# Mutating an antibody Fv against a Streptomyces DUF4129 protein

The target was a DUF4129 domain-containing protein from Streptomyces, possibly a single domain of it: MALLLRALEEALCRYWQGRKPQLARCPPHAQALCLESYADPDTARRWSATWAGLSRACHYHGYELAPTHAELCAWRDDVERVIGALAPRTR

The starting Fv, with its heavy chain (HC) and light chain (LC) each numbered sequentially: VH: EVKLLESGPGLVQPSQTLSLTCTVSGFSLEGSLISWVRQPPGKGLEWIAAIVDEENKFYNSALKSRLSINRDTSKSQVFLKMNSLQTEDTAIYFCTREEDYDPSLYWGPGTMVTVSS VL: DIQMTQSPPSLSASLGDKVTITCQASQDIYDNLAWYQQKPGKAPRQLIRYVDILSLGTPSRFSGSGSGRDFSFSISNVASEDIASYYCLQSLGKLTFGAGTKLEIK

This is the structural model for those sequences.
Amino acid sequence: MALLLRALEEALCRYWQGRKPQLARCPPHAQALCLESYADPDTARRWSATWAGLSRACHYHGYELAPTHAELCAWRDDVERVIGALAPRTR
Amino acid sequence: EVKLLESGPGLVQPSQTLSLTCTVSGFSLEGSLISWVRQPPGKGLEWIAAIVDEENKFYNSALKSRLSINRDTSKSQVFLKMNSLQTEDTAIYFCTREEDYDPSLYWGPGTMVTVSS
Amino acid sequence: DIQMTQSPPSLSASLGDKVTITCQASQDIYDNLAWYQQKPGKAPRQLIRYVDILSLGTPSRFSGSGSGRDFSFSISNVASEDIASYYCLQSLGKLTFGAGTKLEIK
Repeated sequence: MALLLRALEEALCRYWQGRKPQLARCPPHAQALCLESYADPDTARRWSATWAGLSRACHYHGYELAPTHAELCAWRDDVERVIGALAPRTR
Repeated sequence: EVKLLESGPGLVQPSQTLSLTCTVSGFSLEGSLISWVRQPPGKGLEWIAAIVDEENKFYNSALKSRLSINRDTSKSQVFLKMNSLQTEDTAIYFCTREEDYDPSLYWGPGTMVTVSS
Repeated sequence: DIQMTQSPPSLSASLGDKVTITCQASQDIYDNLAWYQQKPGKAPRQLIRYVDILSLGTPSRFSGSGSGRDFSFSISNVASEDIASYYCLQSLGKLTFGAGTKLEIK
């Protein structure tokens, strides 16, 4: 869970480093808010939804049973889909 | 130590333009998300504008035509202008900064603006 | 902009009661929801972030639940220091507060 959260953060940070480096230092919410104007709105919403869900799940995990293998795979797939949408386009 | 301090005219007349300043200390405006939030007396909180940088400014859609947000990073100041004031714009105006990794906000003490004839 | 419909606008409770406040978003906001407390003459303070995560210093008698569009905030064992107004805040994009709920103690 924490590694997936970091991966999501790093993907957004890399996106801005390649376009407007000063935004990479901003809070994640600020970076995602700006993303609506530079990318499609669905990508920005998916990033924010996955970020909030992972943030919640990481705290819930501290009080409950660990997520199942299937749950971890679902989270990983969601993170990979969002990271793919943020990746630089190949020429 | 993070601090935000609002300053403004206090009393203004309808149809005039409101000019508010938020002076910050303990952090750099570079890399910050600064918002303005207002609260009419006895009523709820209303987010009105935010700035990330000179190209990334955001406004409450109902107020957007009357609002302009700007900043001067060298003076550690954020500015809000609101045109065509009406009595309904009477409120305490707060400046806020979002925390780096939590959606929590640092708040200034607010400045009261009264729009009255 | 996303609308947040908060209910009820006011509550009157006795010490030791449990109270519940609700917020409904005009669209799916996923888990991008926080709850704020504001005491008279003070700036708001965050109590809960991401639906149900207690912020630092928030007593455990405060709780949150919900997802998507429908969210709840509860205070168990209401105390006199809980006299305040309470607001939900959505953070999917531009911020939107609920209209608020004023809690009074009988």

All structures and binding outcomes here were predictions, with no experimental measurements behind them.

## Design 1: HC Ser32Asp and HC Glu55Arg

With HC Ser32Asp and HC Glu55Arg, predicted affinity was far lower than for the starting Fv, which remained the parent. HC Ser32 had only grazed target Cys26, whereas HC Glu55 had formed a salt bridge with target Lys20 and a hydrogen bond to Tyr38. The mutant could not be placed reliably on the target. Repulsion between arginine and Lys20 was a plausible cause, although the aspartate may have contributed.

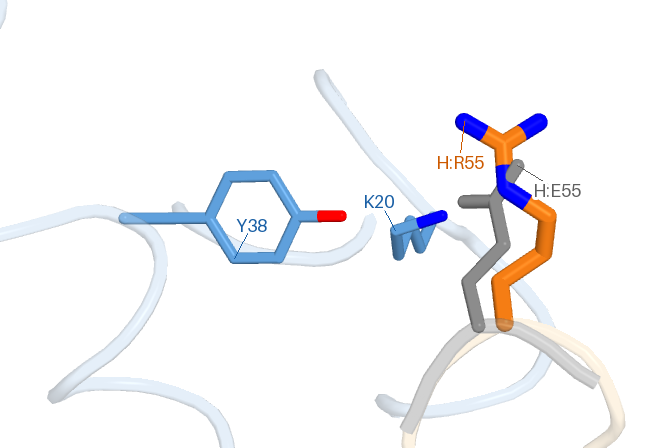
HC Glu55Arg near target Lys20 and Tyr38, with the old side chain in gray, the new one in orange and target residues in blue. The close-ups each come from a single predicted structure, whose polar contacts are dashed; only those that persist from model to model count as bonds in the text.

## Design 2: HC Gly31Tyr

HC Gly31Tyr came out ahead in the prediction. The glycine in CDR-H1 had merely brushed target Arg25, Cys26 and Pro27. Tyrosine lay against target Gln22 and Arg25 and hydrogen-bonded to the latter, suggesting that a side chain here reached surface that glycine left unused. This design became the parent.

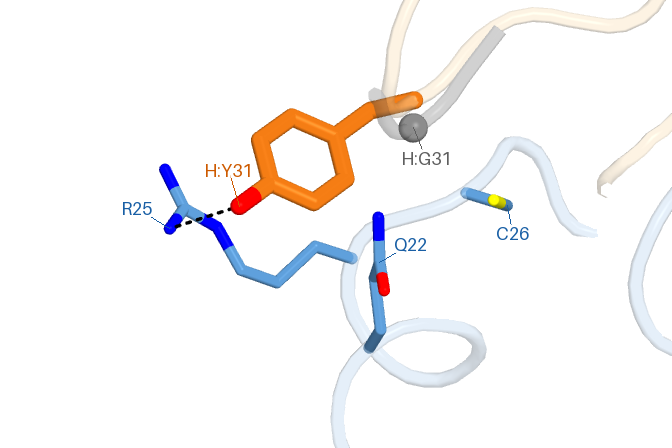
HC Gly31Tyr with target Gln22, Arg25 and Cys26.

## Design 3: HC Tyr31Gln

HC Tyr31Gln was predicted to be harmless but no improvement, so tyrosine stayed. Glutamine still rested on target Arg25, without the hydrogen bond or the Gln22 contact. Reaching Arg25 apparently mattered more than having an aromatic ring.

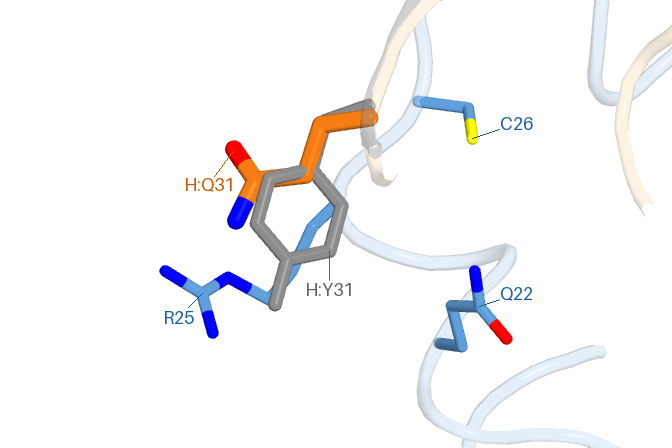
HC Tyr31Gln beside target Gln22, Arg25 and Cys26.

## Design 4: HC Val52Thr, HC Asp53Asn and HC Asp100Met

Together, HC Val52Thr, HC Asp53Asn and HC Asp100Met were expected to hurt badly and were dropped. In CDR-H2, valine had sat against target Ala30 and Cys34, which the more polar threonine hardly reached. Neutral asparagine lost the aspartate's salt bridge to target Lys20. Methionine in CDR-H3 gained contact with target Cys26 and Pro27, but this seemingly could not offset the losses.

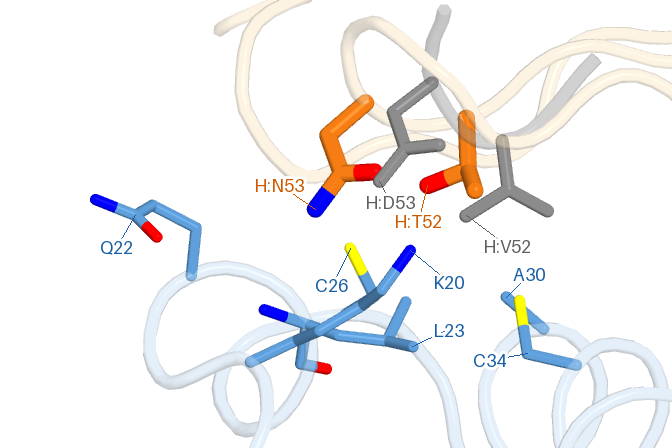
HC Val52Thr and HC Asp53Asn with target Lys20, Gln22, Leu23, Cys26, Ala30 and Cys34.

## Design 5: HC Phe58Pro and LC Tyr50Arg

The pair HC Phe58Pro and LC Tyr50Arg came out behind the parent in the prediction and was not kept. HC Phe58 had covered target Leu33 and Cys34; proline reached only Leu33. In CDR-L2, arginine kept the tyrosine's contact with target Ala52, lost Ser55 and added a backbone hydrogen bond with Arg56. LC Asp31 also lost its salt bridge to target Arg56. Either the reduced hydrophobic cover or the new positive charge near Arg56 could have been responsible.

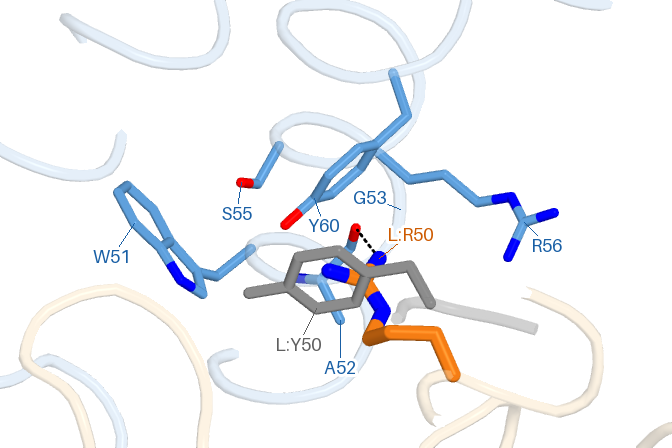
LC Tyr50Arg among target Trp51, Ala52, Gly53, Ser55, Arg56 and Tyr60.

## Design 6: LC Tyr50Gly

Predicted affinity was lower with LC Tyr50Gly alone, and the parent stood. The tyrosine had lain along the target helix at Ala52 and Ser55, while glycine only skimmed Arg56. LC Asp31, LC Val51 and LC Ile53 also lost contacts with that helix, so the ring probably helped seat its neighbors too.

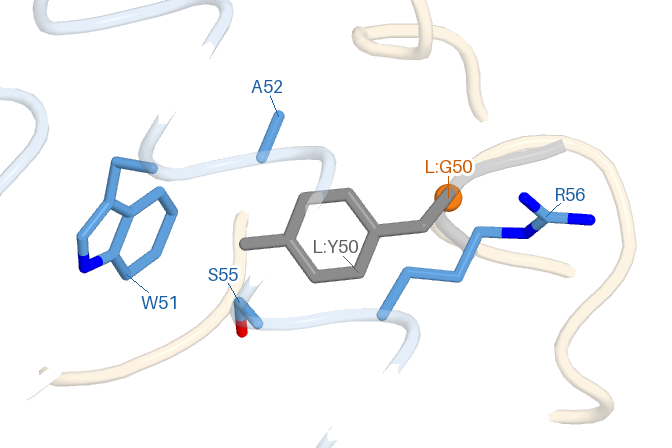
LC Tyr50Gly facing target Trp51, Ala52, Ser55 and Arg56.

## Design 7: HC Phe58Leu, HC Glu98Asp and LC Tyr50Lys

The combination of HC Phe58Leu, HC Glu98Asp and LC Tyr50Lys was predicted to be very harmful and was discarded. Leucine retained target Leu33 but lost Cys34, and HC Asp98 preserved the glutamate's contacts with target His29. Lysine left target Ala52 and Ser55 and scarcely met Trp51, while the salt bridge from LC Asp31 to target Arg56 again disappeared. The contacts pointed toward the two aromatic replacements, without separating them.

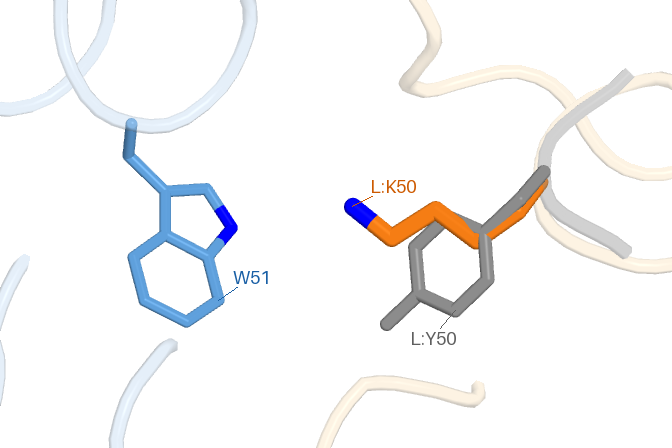
LC Tyr50Lys near target Trp51, with the old binder overlaid on the new pose.

## Design 8: LC Ser91Pro and LC Leu92Ile

LC Ser91Pro with LC Leu92Ile was expected to hurt, so the parent was unchanged. The serine's backbone hydrogen bond with target His29 vanished, and proline made no lasting contact. Isoleucine leaned on target His29, whereas leucine had touched Arg45. Proline restricts the backbone and may have reshaped CDR-L3, though neither mutation was tested alone.

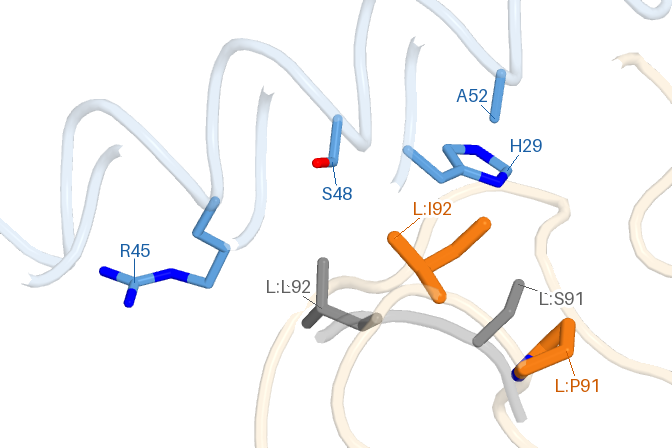
LC Ser91Pro and LC Leu92Ile with target His29, Arg45, Ser48 and Ala52.

## Design 9: HC Asn56Asp and LC Leu92Ile

Predicted affinity was higher with HC Asn56Asp and LC Leu92Ile, and both were carried into the new parent. The asparagine had rested on target Cys34. Aspartate kept that contact, formed a salt bridge with target Lys20, and both touched and hydrogen-bonded to Tyr38. With LC Ser91 intact, isoleucine stayed on target Arg45 and also reached Ser48. More negative charge around Lys20 was an attractive explanation, but the gain belonged to the pair.

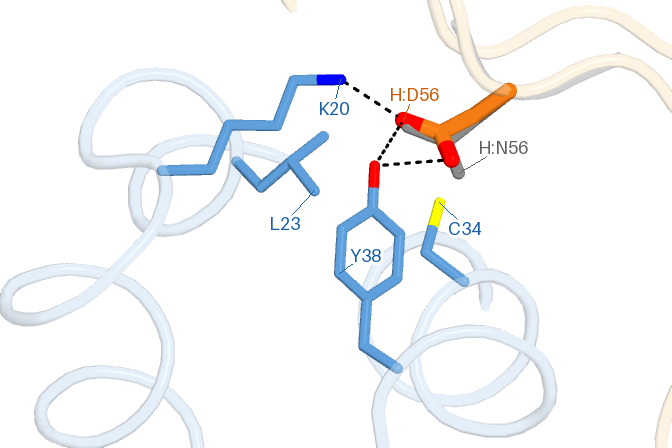
HC Asn56Asp with target Lys20, Leu23, Cys34 and Tyr38.

## Design 10: HC Glu55Asp and HC Pro103Ile

HC Glu55Asp and HC Pro103Ile left predicted affinity about the same and were not adopted. The shorter acid still paired with target Lys20, suggesting that charge counted for more than length. Isoleucine reached target His29, where proline had made no stable contact, but HC Leu33 lost its hold on that histidine.

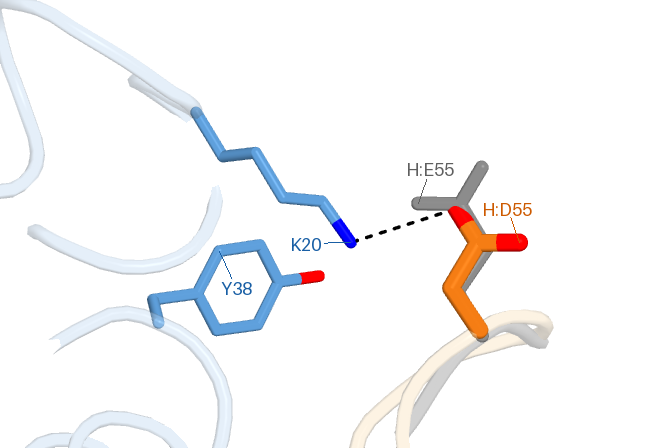
HC Glu55Asp near target Lys20 and Tyr38.

## Design 11: HC Glu98Asp, LC Ser55Glu and LC Gly93Ser

As a set, HC Glu98Asp, LC Ser55Glu and LC Gly93Ser were predicted to be helpful, and this design became the parent. LC Ser93 kept the glycine's backbone hydrogen bond with target His29 and added a hydrogen bond to Glu36. HC Asp98 still hydrogen-bonded to target His29, with less packing than glutamate. LC position 55 made no persistent contact before or after. The Glu36 bond was the most visible explanation, though contacts also shifted around CDR-L2 and no mutation was isolated.

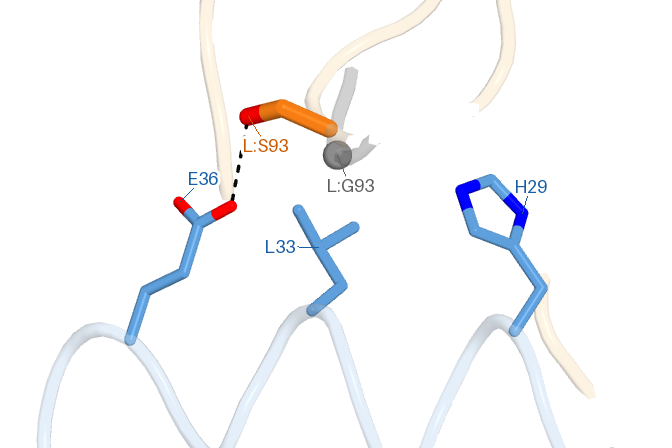
LC Gly93Ser with target His29, Leu33 and Glu36.

## Design 12: LC Ser91Asn and LC Lys94Ile

LC Ser91Asn and LC Lys94Ile came out level with the parent in the prediction and were set aside. LC position 94 only grazed target Leu33 with either side chain. Asparagine lost the backbone hydrogen bond with target His29, as did LC Ser93. Those bonds therefore seemed dispensable, and losing one was unlikely to explain Design 8 by itself.

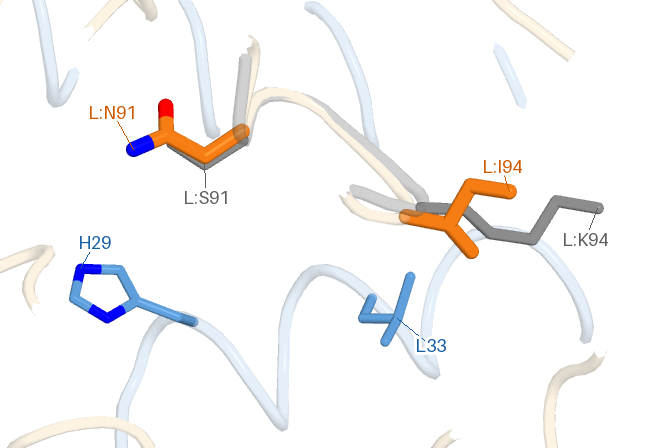
LC Ser91Asn and LC Lys94Ile near target His29 and Leu33.

## Design 13: HC Leu33Arg, HC Asp53Trp and LC Ile92Asp

With HC Leu33Arg, HC Asp53Trp and LC Ile92Asp, predicted affinity was much lower, and none was retained. In the parent, HC Leu33 had nestled against target His29, Ala30 and Leu33, HC Asp53 had paired with target Lys20, and LC Ile92 had rested on target Arg45. The mutant had no dependable binding geometry, so its contacts could not be read. Putting charges into packing sites and replacing a salt-bridging acid with a bulky ring could each have been costly.

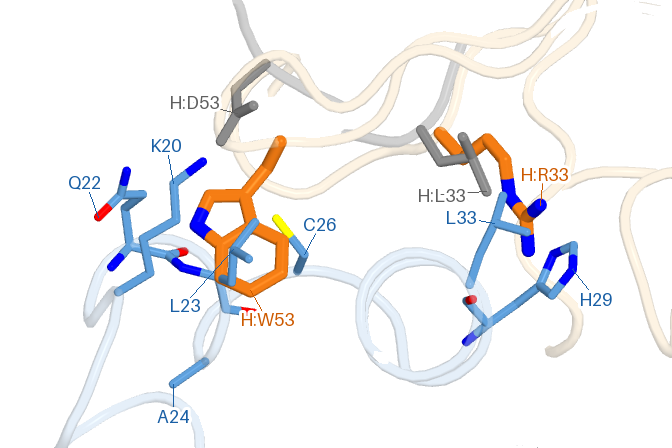
HC Leu33Arg and HC Asp53Trp, overlaid on the earlier design's pose, near target Lys20, Gln22, Leu23, Cys26, His29 and Leu33.

## Design 14: HC Tyr31Phe, LC Asp31Glu and LC Tyr50Phe

HC Tyr31Phe, LC Asp31Glu and LC Tyr50Phe were predicted to be harmless overall, with no gain to carry forward. HC Phe31 stayed against target Gln22 and Arg25 without the hydrogen bond. LC Phe50 kept target Ala52, Ser55 and Arg56 and added Trp51, but lacked the backbone bond with Arg56. The longer LC Glu31 extended from target Arg56 to Ala52 and Gly53. Neither tyrosine hydroxyl appeared essential.

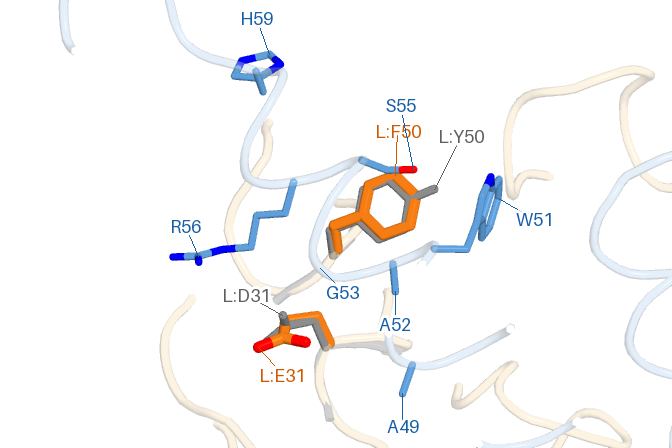
LC Tyr50Phe and LC Asp31Glu along target Ala49, Trp51, Ala52, Gly53, Ser55, Arg56 and His59.

## Design 15: LC Asn32Lys and LC Ile53Leu

Predicted affinity was essentially unchanged by LC Asn32Lys and LC Ile53Leu, and the parent was kept. Lysine, like asparagine, made only glancing contact near target Ser48 and Ala52. Leucine matched isoleucine against target Arg56 and Tyr60. Elsewhere, gains in CDR-L3 may have balanced the loss of HC Tyr101's contacts with target Glu9 and Pro28.

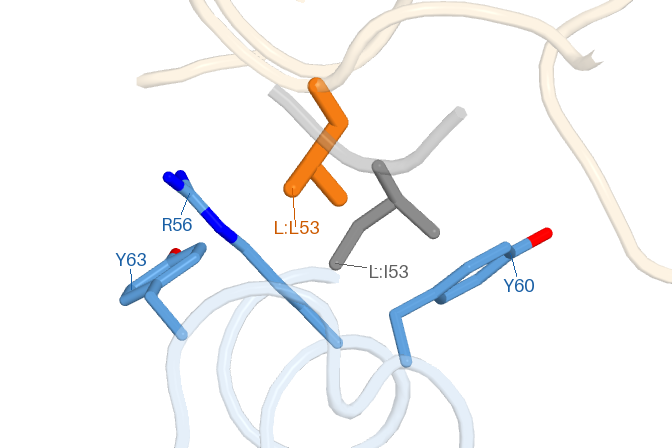
LC Ile53Leu with target Arg56, Tyr60 and Tyr63.

## Design 16: HC Asp53Pro and LC Tyr30Phe

HC Asp53Pro plus LC Tyr30Phe came out behind in the prediction and went no further. Phenylalanine preserved the tyrosine's contact with target Ala49. Proline exchanged the salt bridge to target Lys20 for packing against Gln22, Leu23 and Cys26. HC Glu55 also lost its Lys20 bridge, and HC Asp56 left target Tyr38, so disruption of acidic CDR-H2 was the likelier cause.

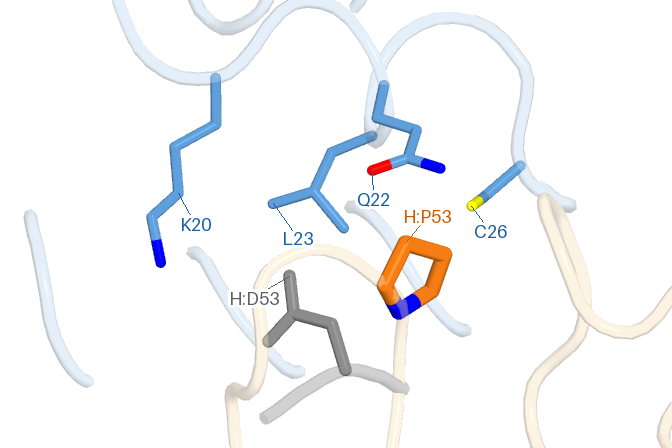
HC Asp53Pro with target Lys20, Gln22, Leu23 and Cys26.

## Design 17: HC Asp53Pro, HC Glu55Leu and LC Asn32Asp

Combining HC Asp53Pro, HC Glu55Leu and LC Asn32Asp was expected to hurt severely, and the parent stood. Proline again lay against target Gln22, Leu23 and Cys26, while leucine found no stable contact, so neither position paired with target Lys20 any longer. LC Asp32, like asparagine, only brushed target Ser48, Ala49 and Ala52. Stripping further negative charge from CDR-H2 may explain the larger drop than in Design 16, although the LC mutations also differed.

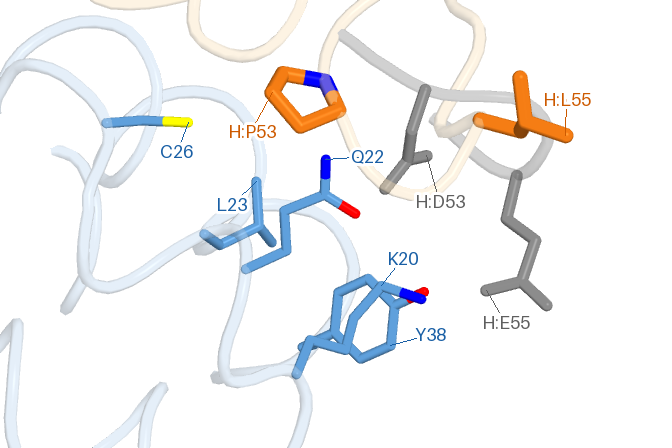
HC Asp53Pro and HC Glu55Leu with target Lys20, Gln22, Leu23, Cys26 and Tyr38.

## The resulting Fv and what the predictions favored

Design 11 was the best overall, with a confidently modelled interface and far higher predicted affinity than the starting Fv. It carried HC Gly31Tyr, HC Asn56Asp, HC Glu98Asp, LC Ser55Glu, LC Leu92Ile and LC Gly93Ser.

Its sequence: VH: EVKLLESGPGLVQPSQTLSLTCTVSGFSLEYSLISWVRQPPGKGLEWIAAIVDEEDKFYNSALKSRLSINRDTSKSQVFLKMNSLQTEDTAIYFCTRDEDYDPSLYWGPGTMVTVSS VL: DIQMTQSPPSLSASLGDKVTITCQASQDIYDNLAWYQQKPGKAPRQLIRYVDILELGTPSRFSGSGSGRDFSFSISNVASEDIASYYCLQSISKLTFGAGTKLEIK

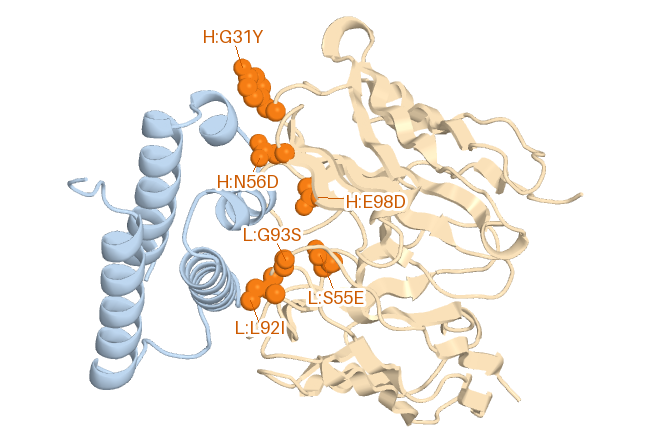
The whole final complex, with the target in pale blue, the binder in pale orange and side chains that differ from the start as orange spheres.

The predictions favored acids at HC positions 53, 55 and 56 around target Lys20, with either aspartate or glutamate at 55. Beside them, hydrophobic HC Leu33, HC Val52 and HC Phe58 covered the target helix from His29 to Cys34. HC position 31 needed a side chain able to reach target Arg25, and tyrosine, glutamine and phenylalanine all served. The favored design also had hydrogen bonds from HC Asp98 to target His29 and from LC Ser93 to target Glu36, with LC Ile92 against target Arg45, though their separate contributions remained unresolved.

Along the target helix bearing Ala52 and Arg56, the predictions favored an aromatic ring at LC position 50, supported by an aliphatic residue at LC 53 and acids at LC 31 and LC 52. They disfavored glycine at LC 50 and, on evidence from combined mutations, positive charge there, proline at LC 91, smaller side chains at HC 58, and polar or charged replacements at HC 33 and HC 52. The most consistent thing to avoid was removing an acid that paired with target Lys20, since every design that did so was predicted to bind more weakly.